Scientist: The target is the Streptomyces killer toxin-like beta/gamma crystallin domain-containing protein: MATMFTLAAITAATLVTTASPAAATASGCTAARDIGLVCGEVIGSGLHISTATVTRTRPGWPVSGNVCDYQGLITVYNSSGSQIYQQRSPKHSGCTFYIGWFDFNVNRYFPNNSKISLSFYEYGVHQGTVSFKITT

The starting minibinder is: MKEKPRVFRFTDDDGRERVFIAYRYRFPVGEEAPVSVDELIELNRDPAFELVDAVVVRQPDGDPDYYYSIFVLVFRRRR

Predicted structure:
């Protein structure tokens, strides 16, 4: 836990990532269902979320793999667990080498203690979700 | 850089801190990115970390006159 470095643009080491209370900026990764990672980044200030990004990478040896027929999803739940916002990315047909990438324009405020979740799907199958808490 | 890179931090299965940095640049077809992977590696070098992967890929952007050049750097905290 305490081995996280803190001086790059964003500081957090465990998968439970938190933005500082003054900024809702956070990032993190989780293992994908298949080989690779699902990573998410949320950029905002206070309770306002500007943008979010979800990526999926498929490293491999001797050659990295493809990410195919993929789609991203952003969902926000209030502090009671009710869904209050959702946006689907366009679906990417076909394959891209190594990485799939979606940006979301959010540009709105959410209630304090909301949870923002970023999910990635391939062939309609959930690969992973990273989540962050939105606080003042 | 014109567009801010995406920076992801996490702890891998071995308990070691990793930093995953992704740049995505958009260019007209027929033009090369004006930045090299080596330049991006050195820009992000941190003595406490070692480079464990660097990948450069191109992807279509939906407009046939343009493409994305994506650079992914993965660093891991040294022991």
């Amino acid at each position: 836990m305490a081995t996280m470095f803190t001086l790059a643009a964003i500081t957090a080491a465990t998968l439970v990532t938190t933005a500082s209370p003054a900024a809702a900026t956070a990032s993190g990764c989780t293992a994908a269902r298949d080989i690779g990672l699902v990573c998410g980044e949320v950029i905002g200030s206070g309770l306002h979320i500007s943008t979010a990004t979800v990526t999926r990478t498929r490293p491999g040896w001797p050659v990295s793999g493809n990410v195919c027929d993929y789609q991203g999803l952003i969902t926000v739940y209030n502090s009671s667990g009710s869904q209050i916002y959702q946006q689907r990315s366009p679906k990417h047909s076909g394959c891209t080498f190594y990485i799939g990438w979606f940006d979301f324009n959010v540009n709105r405020y959410f209630p304090n203690n909301s949870k923002i979740s970023l999910s990635f799907y391939e062939y309609g199958v959930h690969q992973g979700t990273v989540s962050f808490k939105i606080t003042t | 850089m014109k567009e801010k890179p995406r920076v992801f931090r996490f702890t891998d299965d071995d308990g070691r801190e990793r930093v995953f940095i992704a740049y995505r640049y958009r260019f007209p077809v027929g033009e090369e990115a004006p930045v090299s992977v080596d330049e991006l590696i050195e820009l992000n070098r941190d003595p406490a970390f070692e480079l464990v992967d660097a990948v450069v890929v191109r992807q279509p952007d939906g407009d046939p006159d343009y493409y994305y050049s994506i650079f992914v750097l993965v660093f891991r905290r040294r022991r």

Colleague: Every structure and binding outcome here is predicted rather than measured.

Scientist: With glutamate in place of Asp53 and alanine in place of Val55, does the binder hold the target more or less tightly?

Colleague: Far less tightly, by prediction, so the start remains the working design. On the binder's third strand, Val55 rests against the target's Tyr98, which Asp53 only grazes. The variant has no reliable pose. Alanine may be too small to cover that ring, but either replacement could be responsible.

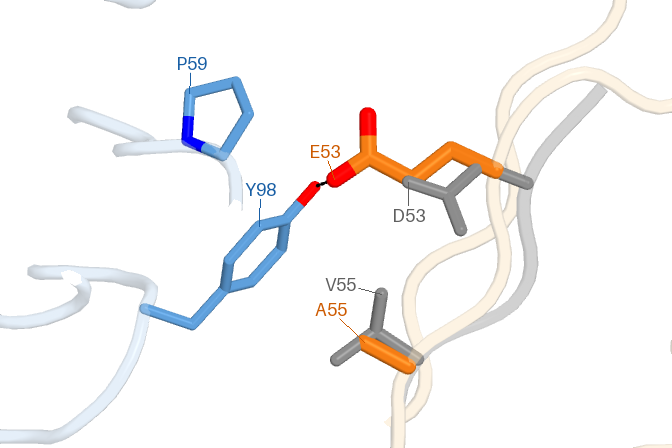
Glutamate and alanine in place of Asp53 and Val55, with old side chains gray, new ones orange, and target Pro59 and Tyr98 blue. Here and below, any dashes link polar atoms that lie close in one sampled model; the discussion ignores those that don't recur across predictions.

Scientist: What affinity change is expected from tyrosine in place of Arg6 and isoleucine in place of Arg24?

Colleague: A large predicted decrease. Both arginines lie against the target's Trp101 and form salt bridges with its Asp103, and Arg6 also pairs with its Glu41. No convincing complex emerges, plausibly because this acidic patch loses both positive partners.

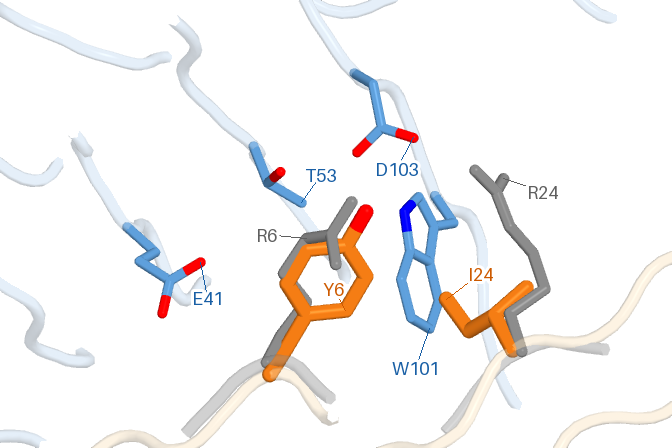
Tyrosine and isoleucine in place of Arg6 and Arg24, overlaid on the earlier pose beside target Glu41, Trp101 and Asp103.

Scientist: What would you expect from leucine in place of Arg9 and phenylalanine in place of Val19?

Colleague: Expect much weaker binding. Arg9, on the first strand, touches the target's Thr11, while Val19, on the second, has no lasting contact. The variant's placement is uncertain, and those contacts explain little.

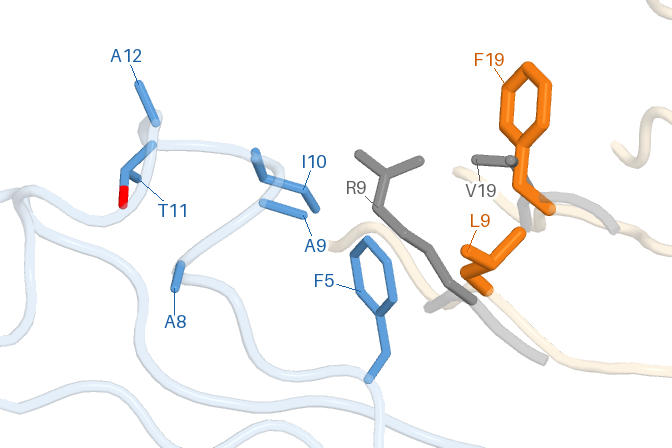
Leucine and phenylalanine in place of Arg9 and Val19, with target Phe5, Ile10 and Thr11.

Scientist: Your verdict on arginine in place of Lys4 and tryptophan in place of Phe10: help, hindrance or neither?

Colleague: A large predicted help, and this becomes the working design. Loop residue Lys4 has no stable partner, whereas Arg4 meets the target's Ile43 and takes over the salt bridge to its Glu41 from binder Arg6 as the pose shifts. On the first strand, tryptophan's broader ring keeps target Cys29 and Leu37 and adds Gly28. Either replacement, or both, could supply the gain.

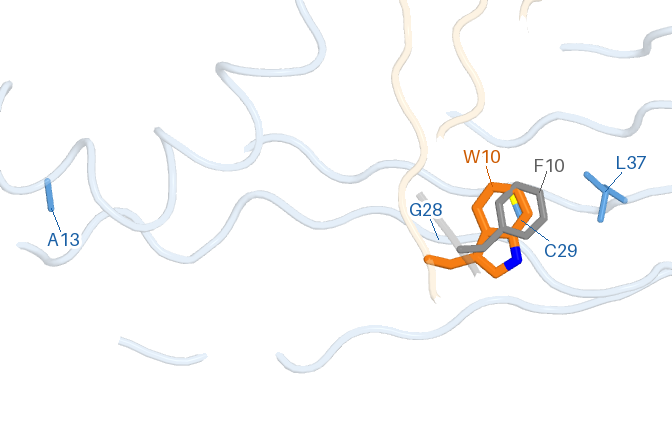
Tryptophan in place of Phe10, with target Gly28, Cys29 and Leu37.

Scientist: Better, worse or tie for isoleucine in place of Pro5 and phenylalanine in place of Gln59?

Colleague: Far worse, as modelled, with no dependable pose. Loop residue Pro5 has no regular contact, but third-strand Gln59 touches the target's Thr96 and hydrogen-bonds to its Ile99 backbone. Phenylalanine's side chain cannot make that bond, though losing proline's rigidity might also matter.

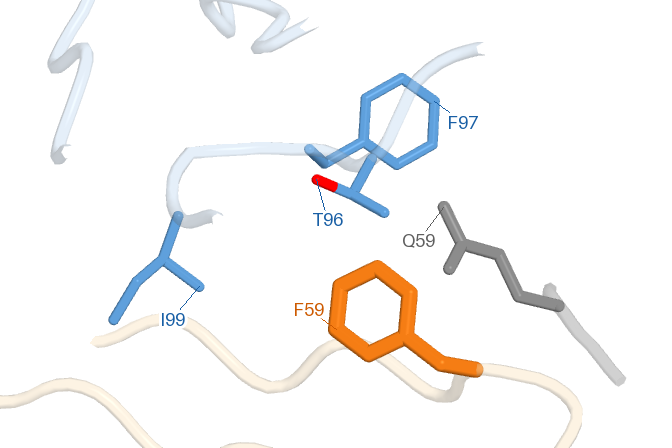
Phenylalanine in place of Gln59, with target Thr96, Phe97 and Ile99.

Scientist: Does the variant with tyrosine in place of Arg4 bind more or less strongly than the working design?

Colleague: Much less strongly, the prediction says. Arg4 pairs with the target's Glu41 and leans on its Ile43, and with tyrosine no clear pose remains. A neutral ring could offer packing but no salt bridge, suggesting that the charge pairing matters.

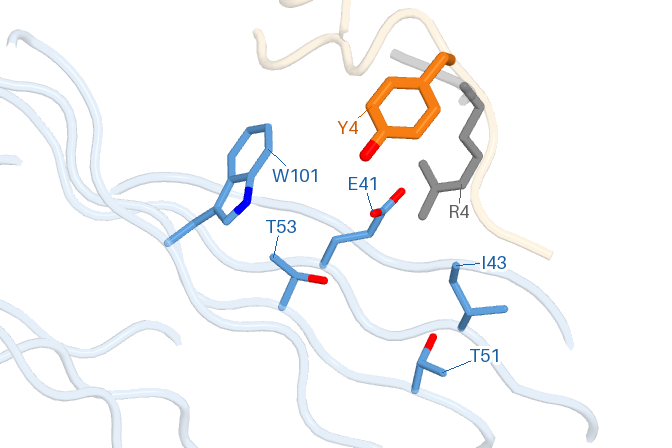
Tyrosine in place of Arg4, with target Glu41 and Ile43.

Scientist: How should affinity change with arginine in place of Tyr23?

Colleague: A decrease is expected. Second-strand Tyr23 has no persistent target contact, and arginine merely brushes the target's Trp101. Meanwhile binder Phe8 loses target Thr55, and binder Ile70 loses target Ile99. Perhaps tyrosine supports the shape of the binder's sheet.

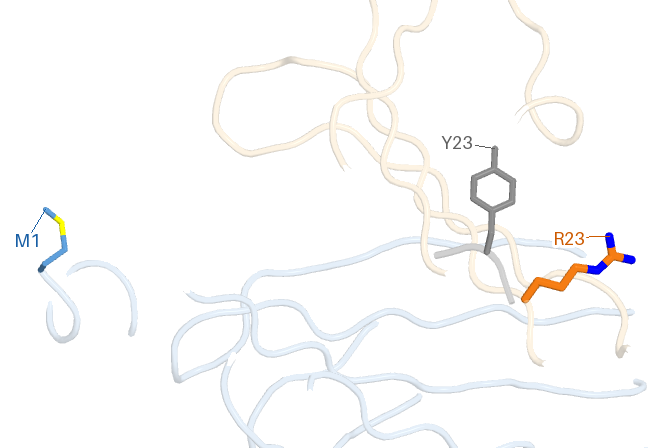
Arginine in place of Tyr23, with target Met1.

Scientist: What would happen with arginine in place of Gln59?

Colleague: Expect far weaker binding. Arginine still touches the target's Thr96, but hydrogen-bonds to its Tyr70 instead of its Ile99 backbone. The binder's Ile70 also leaves target Trp101. The longer, charged side chain seems a poor fit along this target strand.

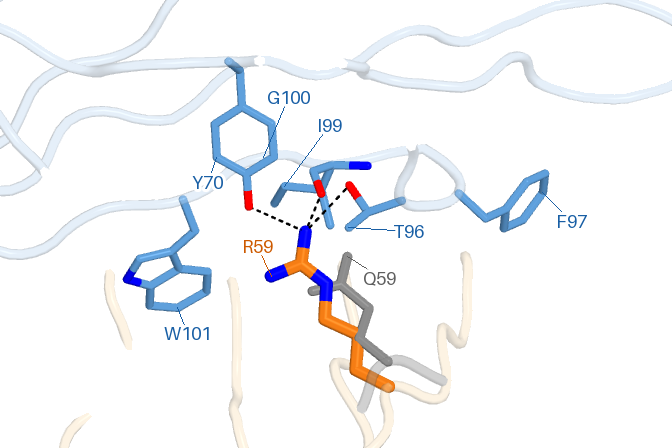
Arginine in place of Gln59, with target Tyr70, Thr96 and Ile99.

Scientist: Is alanine in place of Arg9 a help, a hindrance or neither?

Colleague: A major predicted hindrance. In the working design, Arg9 makes a backbone hydrogen bond to the target's Ser27. Alanine keeps it, although the pose moves, so that contact does not explain the loss.

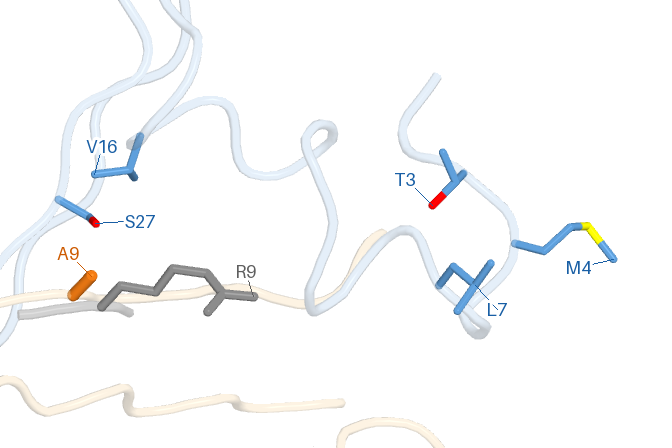
Alanine in place of Arg9, with target Leu7, Val16 and Ser27.

Scientist: How would you tag arginine in place of Phe20 with valine in place of Phe27: better, worse or tie?

Colleague: Better, by prediction, and both enter the working design. Second-strand Phe20 sits against target Cys39 and Thr57. Arginine keeps Thr57 and hydrogen-bonds to target Tyr98, so a polar tip may suit these hydroxyl-bearing neighbours. Elsewhere, binder Arg4 gains a hydrogen bond to target Thr51, and binder Phe8 loses target Thr55. Neither residue at binder position 27 engages the target steadily, but the two replacements' effects cannot be separated.

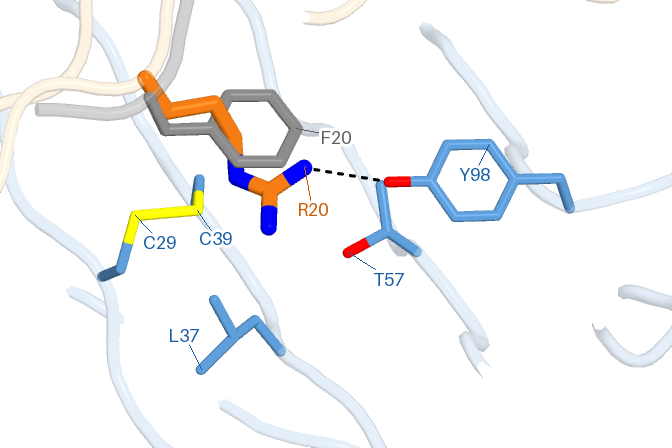
Arginine in place of Phe20, with target Cys39, Thr57 and Tyr98.

Scientist: Does binding differ with aspartate in place of Glu3 and threonine in place of Ser36?

Colleague: No, predicted binding is comparable, and the working design stays. Both are conservative loop replacements. Position 3 still holds a negative charge near the target's Asp103, and position 36 still lacks a consistent partner.

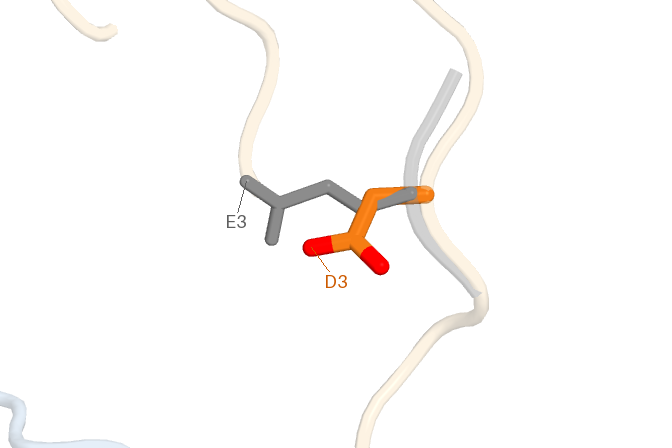
Aspartate in place of Glu3, with no target residue close enough to draw.

Scientist: What is the expected affinity change for aspartate in place of Val74?

Colleague: A computed increase, so it joins the working design. Neither side chain at this fourth-strand position holds a target contact. Binder Arg20 switches its hydrogen bond from target Tyr98 to Thr57, and binder Arg4 loses its bond to target Thr51. The benefit appears indirect, and its cause is unclear.

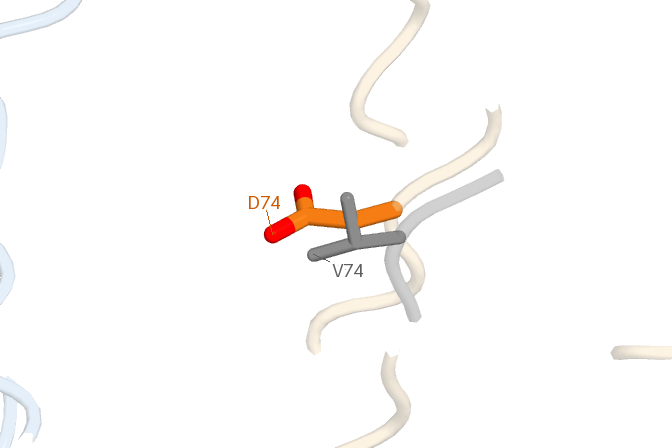
Aspartate in place of Val74, with no target residue close enough to draw.

Scientist: What do you anticipate from phenylalanine in place of Val7 and leucine in place of Arg9?

Colleague: Expect much weaker binding. Val7 makes backbone hydrogen bonds to target Ser27 and Glu41, and Arg9 to that same serine. These vanish as the pose shifts, leaving Phe7 without a steady partner and Leu9 skimming target Ile10 and Leu37. Binder Phe8 gains target Leu37, Thr55 and Thr57, but binder Arg4 and Arg6 lose packing. The new contacts apparently cannot make up for a displaced first strand.

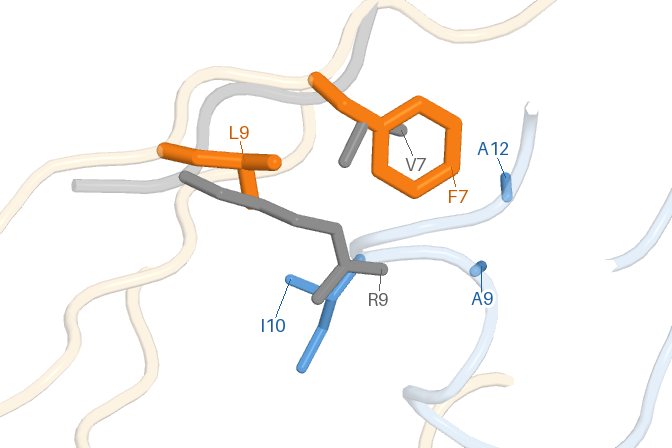
Phenylalanine and leucine in place of Val7 and Arg9, with the old binder overlaid on the new pose beside target Ala9, Ile10 and Ala12.

Scientist: What is your verdict on glutamate in place of Lys2 and threonine in place of Val7?

Colleague: Neither help nor hindrance, as modelled, so neither is kept. Loop position 2 has no stable contact either way. Threonine, branched like valine and comfortable in strands, preserves the backbone bonds to target Ser27 and Glu41.

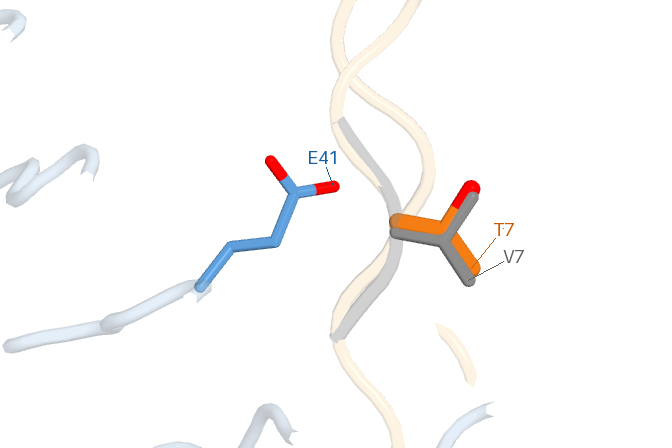
Threonine in place of Val7, with target Glu41.

Scientist: Better, worse or tie for proline in place of Arg9 and valine in place of Arg24?

Colleague: Far worse in the prediction, with no trustworthy pose. Proline lacks a backbone amide hydrogen and could disrupt the strand where Arg9 bonds to target Ser27. Valine cannot reproduce Arg24's salt bridge to target Asp103. Either could be costly.

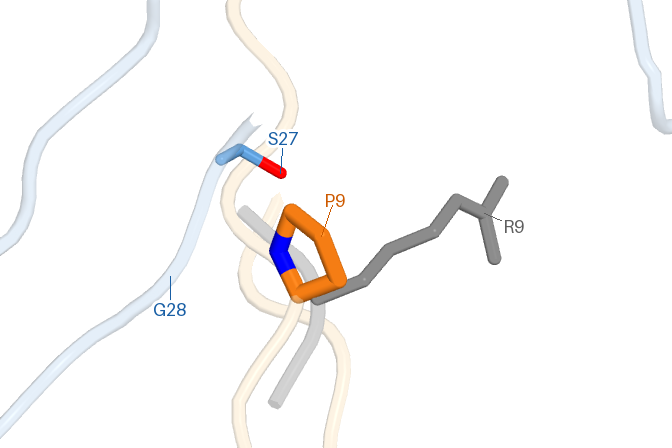
Proline in place of Arg9, overlaid on the earlier pose beside target Ser27 and Gly28.

Scientist: Is binding stronger or poorer with tyrosine in place of Arg6 and valine in place of Arg24?

Colleague: Predicted binding is far poorer, and the pose is unresolved. Both arginines contact target Trp101 and Asp103, and Arg6 hydrogen-bonds to target Thr53. As with the earlier pair here, losing long, positive side chains is the likely cause.

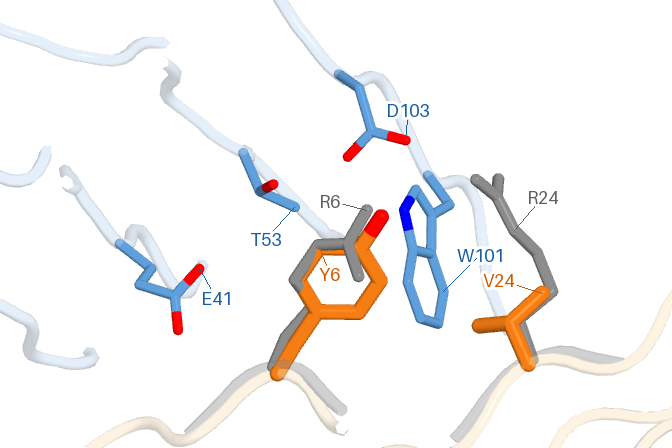
Tyrosine and valine in place of Arg6 and Arg24, overlaid on the earlier pose beside target Thr53, Trp101 and Asp103.

Scientist: What affinity change do you expect from isoleucine in place of Ala22 and asparagine in place of Gln59?

Colleague: None to speak of is predicted, so the working design stands. Isoleucine touches target Trp101, as alanine does. Of glutamine's backbone partners, now target Phe97 and Ile99, the shorter asparagine retains Phe97. Binder Phe8 and Pro60 gain packing while binder Ile70 loses target Trp101, so the changes may cancel.

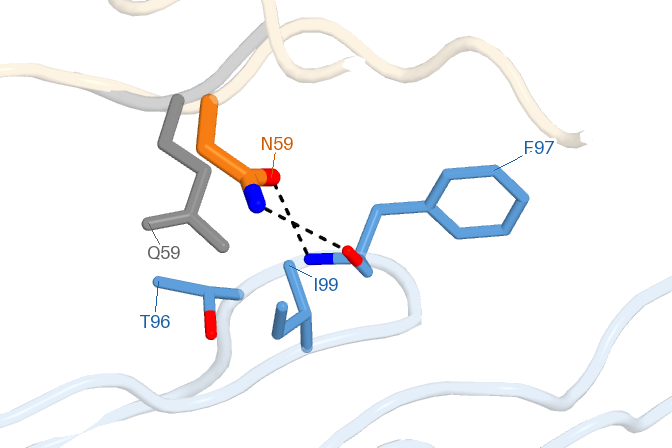
Asparagine in place of Gln59, with target Thr96, Phe97 and Ile99.

Scientist: Which design ranks highest overall?

Colleague: The one carrying Arg4, Trp10, Arg20, Val27 and Asp74, predicted to bind far better than the start: MKERPRVFRWTDDDGRERVRIAYRYRVPVGEEAPVSVDELIELNRDPAFELVDAVVVRQPDGDPDYYYSIFVLDFRRRR

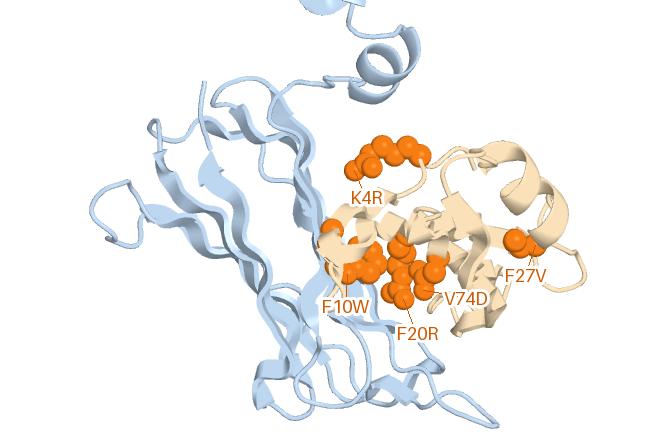
The final complex, with the target pale blue, the binder pale orange and side chains that differ from the start as orange spheres.

Scientist: What does this target want from a binder?

Colleague: The predictions favor a first strand held by backbone bonds at positions 7 and 9, with aromatic Phe8 and Trp10 covering the surface around target Cys29. They favor arginines at 4, 6 and 24 facing the target's Glu41, Trp101 and Asp103, and possibly another at 20 beside its Thr57. Hydrophobic binder residues Val55, Val57, Ile70 and Val72 cover the target from Phe97 to Trp101, while an amide side chain at 59 bonds to its backbone.

They disfavor replacing the binder's Arg9 or removing Arg6 and Arg24 together, as well as tyrosine at 4, arginine at 23 and bulky residues at 59. Positions without target contacts count too, since aspartate is favored over valine at 74.